# Editing a minibinder against a multidrug ABC transporter

The target was the ATP-binding protein of a multidrug ABC transporter.

Target sequence: MQNILSVKSLTKKFDDLTAVKGISFDVETGSIFAFLGPNGAGKSTTIKMLTTVLRPTSGEILINGYNALKEQDKARSSFGIVFQDYSLDSELTAYENMEYHSVIYKVPKAEREERIKTALEIVGLWNRRNDLVKKYSGGMKRRLEIARALVHYPKVLFLDEPTVGLDPQTRMSIWNHIKRLNEERKMTIFLTTHYMDEAEAMADKIAIIDHGKIIESGTLAEIMERTETESLEESFLKLTGRDIRDENGNGGDKMRFMRGIGRRHGH

Starting binder: MVDIEIFEDDDYVRIRVEVNSERFYLLKYAIRYFLGFSPSNLQVELIKEGDKSYAEIRFKKEVFTEDILEQTKWIISNYLKQ

Here is the predicted structure of the unmutated complex.
């Protein structure tokens, strides 16, 4: 199997608003894929469909060969999730959080302790396993969520803004752990970030969503070539709304249209 | 089939289901993990009324959709069916 994630004509409508407009893309097994877009572009809605939080209006999602709509349990067992907002129970220890995760994924009881130890060691938290999570720093909480996502042996990690709110040194530490998972354990990574330097440093392939559509995709080099720019940040700004010019009186509104308004933010 | 009660006010949607304490923490964990909302948008509390206990799953109205309701019901059925 060349692609761990395959998305075909994925659409999501909320009443009269079409938040995601028939997008298609693939993620190669063992790659790091960055999915980028401004707020309100359909990024969060897409991620929620991929992680089975929202049902698509139409289209198909295959994860590890499983249809995410028809085979939800098998699809869910194939991925781990780190959401932007923490989902840890702060009144439990790190070890207890890991135990609950192992139970909900039906990890065999005899394997739980070994898997939990291995996962916590990967992120350097084994010696702090009996501390309450409310005592953890933001970086420690993020590392714990990464470790937790490994316990059921997923084939792909979905990382939604995994470094937001962290200082630069802590962000680099988190990305180093993610990079090792990809390189040493062949983990497929699907990530979002609003830090373009992180996407440039990490991603093998990039897709940019705006106004519910994928407006660009490819390697960094391919995107920069097609947009005639010298960095991902320049490409992103050019594609999503800072490069509107009214060259002959007709062009200016294209950028404003692509940015959307109000109901395009979802929620 | 698990009986749930749904309550709405101006700011919140509350979903309530009978639970024992052993199953409450598993359900709370599953709800928080699979739905991925921040604590400000999603709370899960144990409510005791006499000799019965309930899990109350509370959403801010602005994040609550029919899809979220369907997934919440699925999680409840999957982790309280026993």
């Amino acid at each position: 199997m060349q692609n761990i994630l395959s998305v075909k004509s994925l659409t999501k409508k909320f009443d009269d608003l079409t938040a995601v407009k028939g997008i298609s893309f693939d993620v190669e097994t063992g790659s790091i894929f960055a999915f980028l877009g401004p707020n309100g572009a359909g990024k969060s809605t897409t991620i929620k469909m991929l992680t089975t939080v929202l049902r698509p209006t139409s289209g198909e999602i295959l994860i590890n060969g499983y249809n995410a709509l028809k085979e939800q349990d098998k699809a869910r067992s194939s991925f781990g999730i780190v959401f932007q907002d923490y989902s840890l129970d702060s009144e439990l220890t790190a070890y207890e959080n890991m135990e609950y995760h192992s139970v909900i994924y039906k990890v065999p009881k005899a394997e739980r302790e070994e898997r939990i130890k291995t996962a916590l060691e990967i992120v350097g938290l084994w010696n702090r396993r009996n501390d309450l999570v409310k005592k953890y720093s933001g970086g420690m909480k993020r590392r714990l969520e990464i470790a937790r996502a490994l316990v059921h042996y997923p084939k792909v990690l979905f990382l939604d803004e995994p470094t937001v709110g962290l200082d630069p040194q802590t962000r680099m530490s988190i990305w180093n752990h993610i990079k090792r998972l990809n390189e040493e354990r062949k983990m497929t990574i699907f990530l979002t970030t609003h830090y373009m330097d992180e996407a440039e440093a990490m991603a093998d392939k990039i897709a940019i969503i705006d106004h519910g559509k994928i407006i660009e995709s490819g390697t960094l080099a391919e995107i920069m070539e097609r947009t005639e720019t010298e960095s991902l940040e320049e490409s992103f700004l050019k594609l999503t709304g800072r490069d509107i010019r009214d060259e002959n009186g007709n062009g200016g509104d294209k950028m404003r249209f692509m940015r959307g308004i109000g109901r395009r933010h979802g929620h | 089939m698990v009986d749930i009660e749904i309550f709405e006010d101006d700011d919140y949607v509350r979903i309530r289901v009978e639970v024992n304490s052993e199953r409450f923490y598993l359900l709370k964990y599953a709800i928080r993990y699979f739905l991925g909302f921040s604590p400000s948008n999603l709370q899960v509390e144990l409510i005791k009324e006499g000799d019965k206990s309930y899990a109350e799953i509370r959403f801010k109205k602005e994040v609550f959709t029919e899809d979220i309701l369907e997934q919440t019901k699925w999680i409840i059925s999957n982790y309280l069916k026993q």

Every structure and change in binding described here comes from a computer prediction rather than an experiment.

1. The first step was W74Y, in the binder's second helix, where the tryptophan lay against the target's R76. Predicted binding was stronger, and this design became the reference. The tyrosine rested against the target's Q72 and D73 and hydrogen-bonded to D73, while the binder's Q71 and N78 gained bonds to Q72 and D73, respectively. A ring tipped with a hydroxyl probably suited this polar patch better.

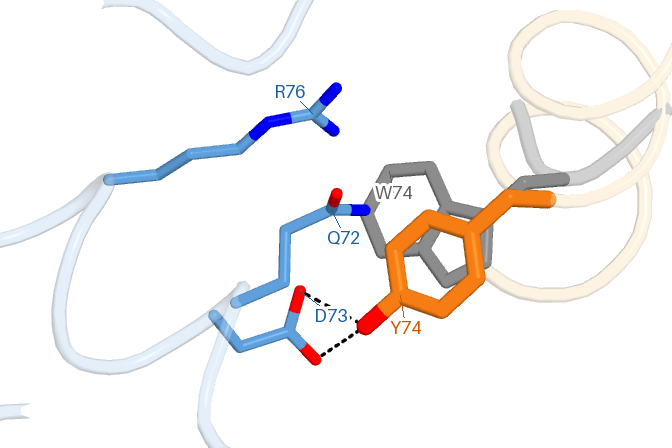
W74Y beside the target's Q72, D73 and R76, with the old side chain gray, the new one orange and target residues blue. These views use one predicted model apiece and draw its polar contacts as dashes; only those that persist from model to model count as bonds in the text.

2. D67E+Q71M changed the same helix. D67 had formed a salt bridge with the target's K12 and touched L54; Q71 had touched V53 and hydrogen-bonded to Q72 and R76. The design ranked worse. The binder shifted, with E67 pairing with the target's K48 and M71 lying against K48, V53 and L54. Distant contacts with the target's Y100 and D89 were lost, so the shift may have cost more than it gained.

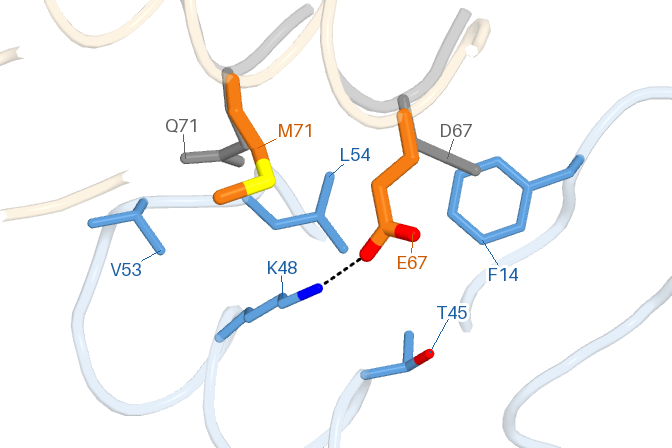
D67E+Q71M near the target's K48, V53 and L54, with the old binder overlaid on the new pose.

3. In F34W+Y74G, the first helix's F34 had nestled against the target's R76, I104 and Y105, while Y74 held D73. The pair was expected to reduce affinity. W34 kept R76 and Y105 but left I104, and G74 made no lasting contact. Losing the tyrosine is a plausible cause, though the larger ring could share the blame.

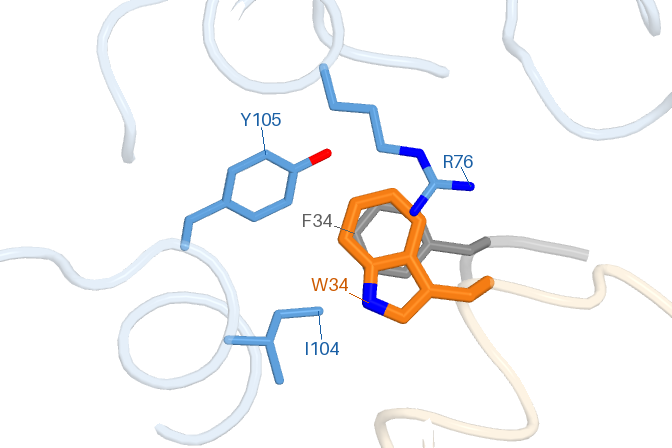
F34W with the target's R76, I104 and Y105.

4. L26F+Y33A altered the first helix. L26 had touched the target's V103 and I104; Y33 had hydrogen-bonded to the I81 backbone amid H101, I104, Y105 and R148. The ranking hardly moved, and the reference stayed. F26 met Y100 and V103, while A33 only grazed the target. Either the tyrosine mattered less than its contacts suggested, or F26 compensated.

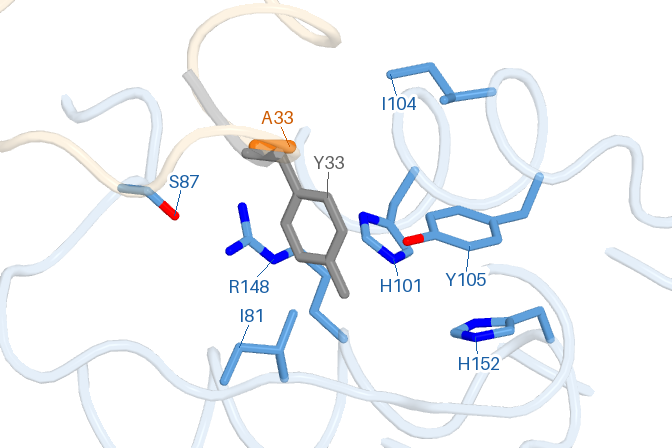
Y33A with the target's I81, H101, I104, Y105 and R148.

5. A30D+L35M+E70D+Q71R combined Q71, still bonded to the target's Q72 and R76, with positions that merely brushed it: A30 at I104, L35 at V53 and F83, and E70 at R55. The result was a poorer predicted binder. D30 formed a salt bridge with R76, M35 remained marginal and D70 had no stable contact. R71 bonded to T52 and Q72 but brought positive charge close to R76, a possible source of repulsion.

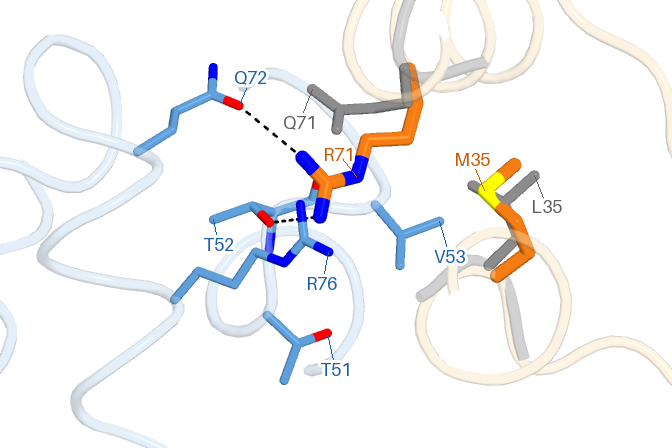
Q71R+L35M near the target's T52, V53, Q72 and R76.

6. F34Y+D67W+Q71M+Y74S replaced F34, beside the target's R76, I104 and Y105, and the second-helix partners of K12, Q72 and D73. Predicted binding was far weaker. Y34 kept the same neighbors, W67 bonded to the T52 and V53 backbone, M71 touched those same residues, and S74 lost its hold. Giving up the salt bridge and the hydrogen bonds to Q72 and D73 together probably outweighed the new contacts.

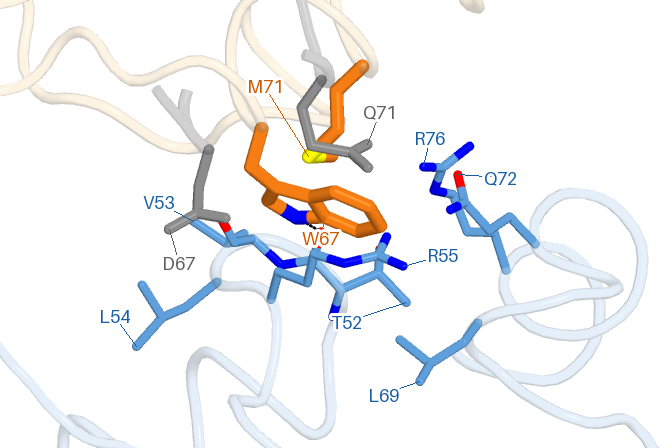
D67W+Q71M near the target's T52, V53, L54, R55 and Q72.

7. Next came Y29V+T65N. In the first helix, Y29 had lain against the target's Y100, H101 and I104 and hydrogen-bonded to R148; the loop residue T65 had skimmed L54. This design ranked better and became the reference. V29 kept only Y100 and I104, and N65 lightly touched F14 and L54. A compact hydrophobic side chain may fit that helical surface more easily, but the contacts do not explain the gain, and neither edit was tested alone.

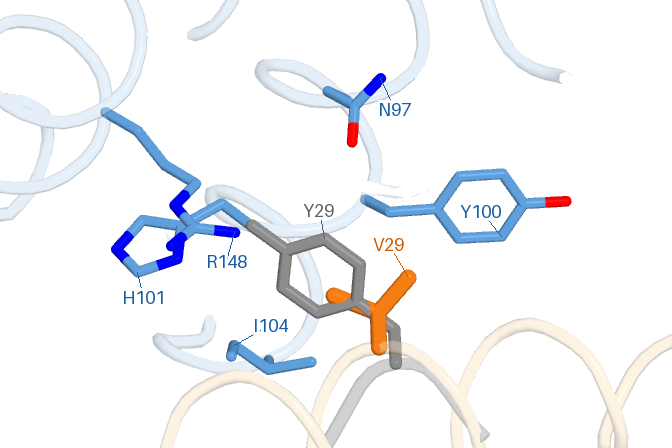
Y29V with the target's Y100, H101, I104 and R148.

8. Y25L+S38K changed Y25, which leaned on the target's Y100 from the first helix, and S38, a loop residue next to the target's D85. Predicted binding was about the same, and neither edit was kept. Both new residues retained those partners, and the lysine formed no salt bridge. Leucine seemed an adequate hydrophobic substitute for the ring.

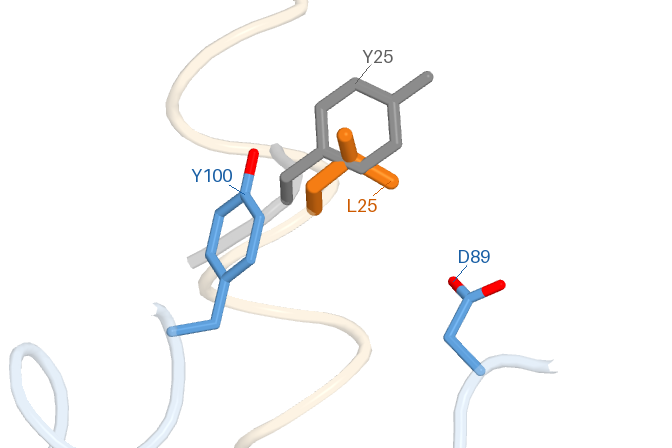
Y25L with the target's D89 and Y100.

9. S38P edited that serine beside the target's D85 on its own. No real change in affinity was expected, so the reference stood. Proline also touched D85, suggesting that this contact needed no particular side-chain chemistry.

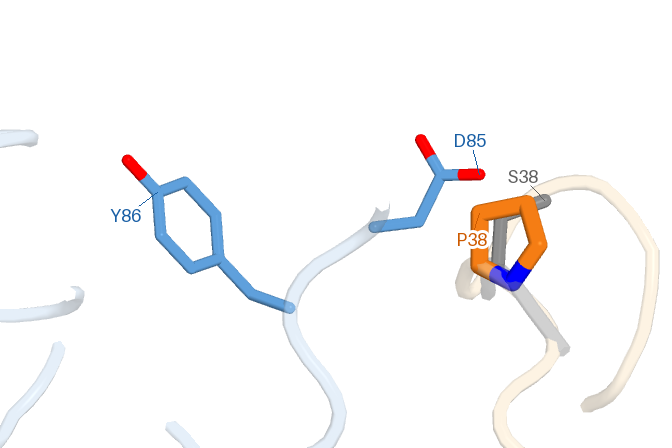
S38P with the target's D85 and Y86.

10. In Y33E+G36W+I68E+Y79R, Y33 and Y79 had hydrogen-bonded to the target's backbone at I81 and I104, respectively. G36 had grazed F83 and D85, and I68 had grazed V53 and L54. The design ranked far worse. E33 traded its backbone bond for a salt bridge with R148 and a bond to H101, R79 added a salt bridge with D73, and E68 had no steady partner. W36 pressed against I47, K48 and F83. Since alanine had been tolerated at 33, the missing ring seems an insufficient explanation; burying a charge there or crowding the loop may have hurt.

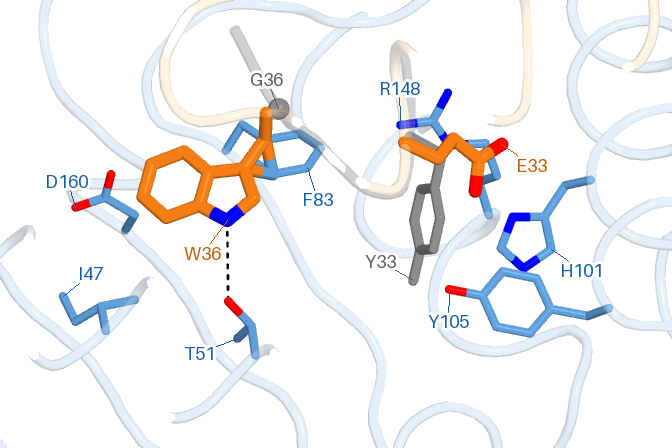
Y33E+G36W near the target's I47, F83, H101 and R148.

11. Y25V+D67E+Q71L+Q82E revisited Y25 on the target's Y100, D67 at K12, and Q71 at Q72 and R76; the terminal Q82 had no stable contact. The combination was expected to reduce affinity. V25 still met Y100, E67 kept the salt bridge but left L54, and E82 stayed free. L71 hardly reached the target and cannot hydrogen-bond through its side chain, making it a likely contributor.

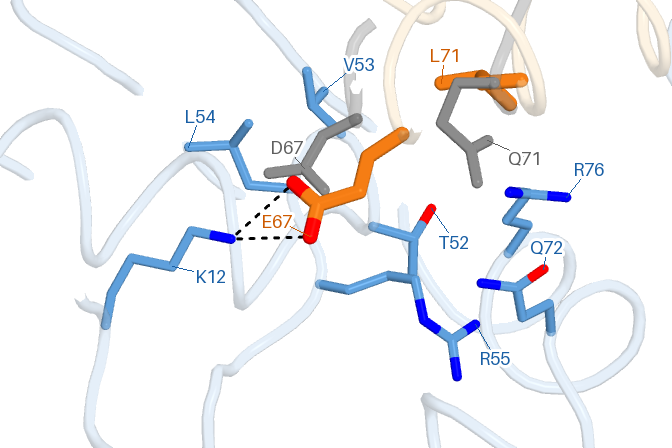
D67E+Q71L near the target's K12, L54, R55, Q72 and R76.

12. D67Y+Q71W put aromatic rings in place of the binder's polar links to the target's K12, Q72 and R76. This was a much poorer predicted binder. Y67 spread along T52 to R55 and bonded to Q72, while W71 lay against R76, which lost contact with the binder's F34. Bulk apparently could not replace the original polar pairings, though 67 and 71 were never edited singly.

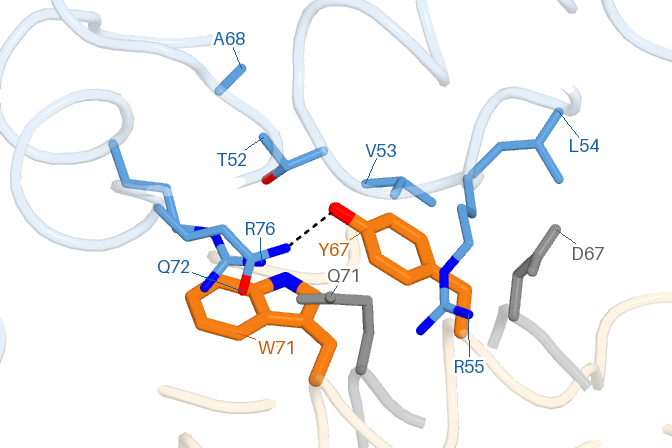
D67Y+Q71W with the target's T52 to R55, Q72 and R76.

13. N78M+Y79E changed the end of the second helix, where N78 by now only brushed the target's D73 and Y79 touched I104 and bonded to its backbone. The design ranked about level with the reference and was set aside. M78 and E79 made only glancing contacts, so Y79's bond appeared dispensable.

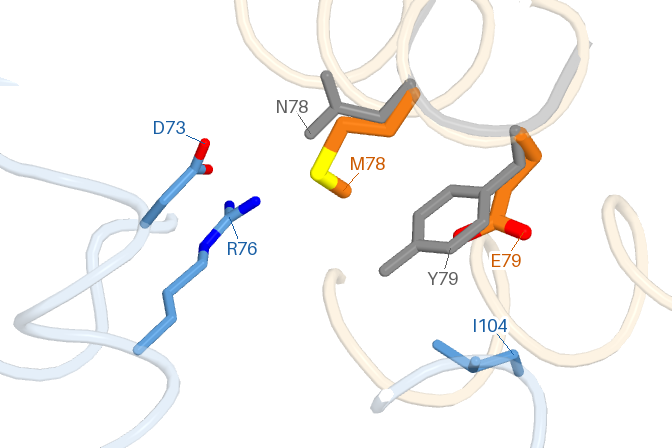
N78M+Y79E with the target's D73, R76 and I104.

14. In K28R+R32Y+F34A+S38P, K28 had formed a salt bridge with the target's D89, and R32 had skimmed Y86 to L88. F34 had sat against R76, I104 and Y105, and S38 against D85. Predicted binding was stronger, and all four edits were kept. R28 preserved the salt bridge and lay closely against D89, while Y32 settled on S87 and D89 with a backbone hydrogen bond to S87. A34 made little contact, P38 stayed at D85, and the binder's Q71 let go of R76. A closer fit to the S87–D89 loop may explain the gain. Only S38P had been tested alone, with no clear effect.

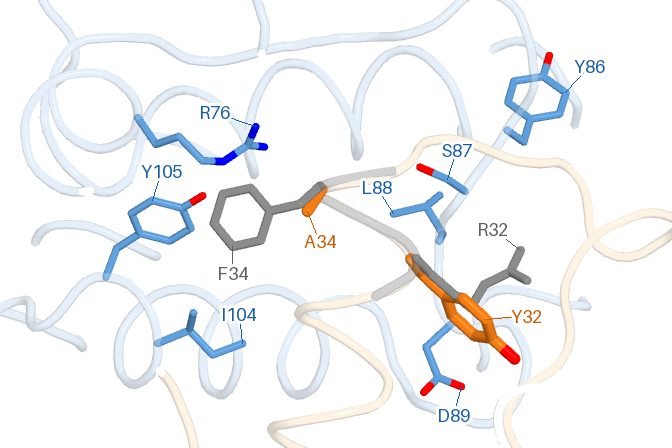
F34A+R32Y with the target's R76, S87, D89, I104 and Y105.

The design from step 14 was the best overall, carrying W74Y+Y29V+T65N+K28R+R32Y+F34A+S38P. It ranked far better than the start, and its interface was predicted with confidence.

Final binder: MVDIEIFEDDDYVRIRVEVNSERFYLLRVAIYYALGFPPSNLQVELIKEGDKSYAEIRFKKEVFNEDILEQTKYIISNYLKQ

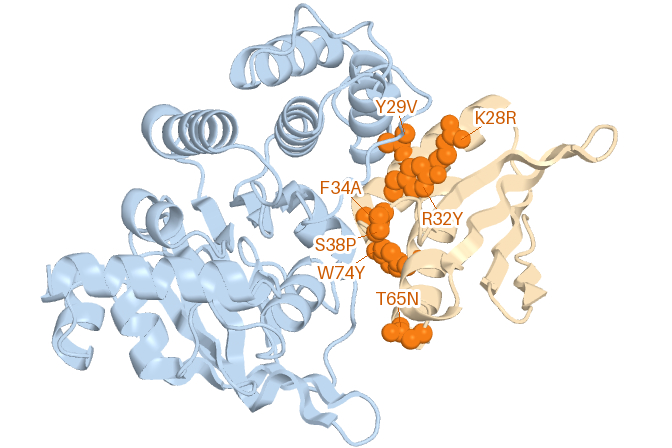
The final complex, with the target pale blue, the binder pale orange and side chains that differ from the start as orange spheres.

For this target, the predictions favor a first helix with hydrophobic residues at 25, 26, 29 and 30 covering the target's Y100, V103 and I104, with a small one sufficient at 29. They also favor a positive residue at 28 facing D89 and, tentatively, tyrosine at 32 against S87. The binder's Y33 sits among the target's I81, H101, Y105 and R148 but may not be essential, while 34 can be small and 38 is permissive.

On the second helix, the predictions favor polar partners: aspartate at 67 for the target's K12, glutamine at 71 for Q72, and tyrosine at 74 for D73, the only gain traced to a single edit. They argue against bulky or hydrophobic replacements at 67 and 71, positive charge at 71 beside R76, tiny residues at 74, and glutamate at 33 with tryptophan at 36. These warnings all rest on combined edits, several of which ranked worse despite forming new salt bridges.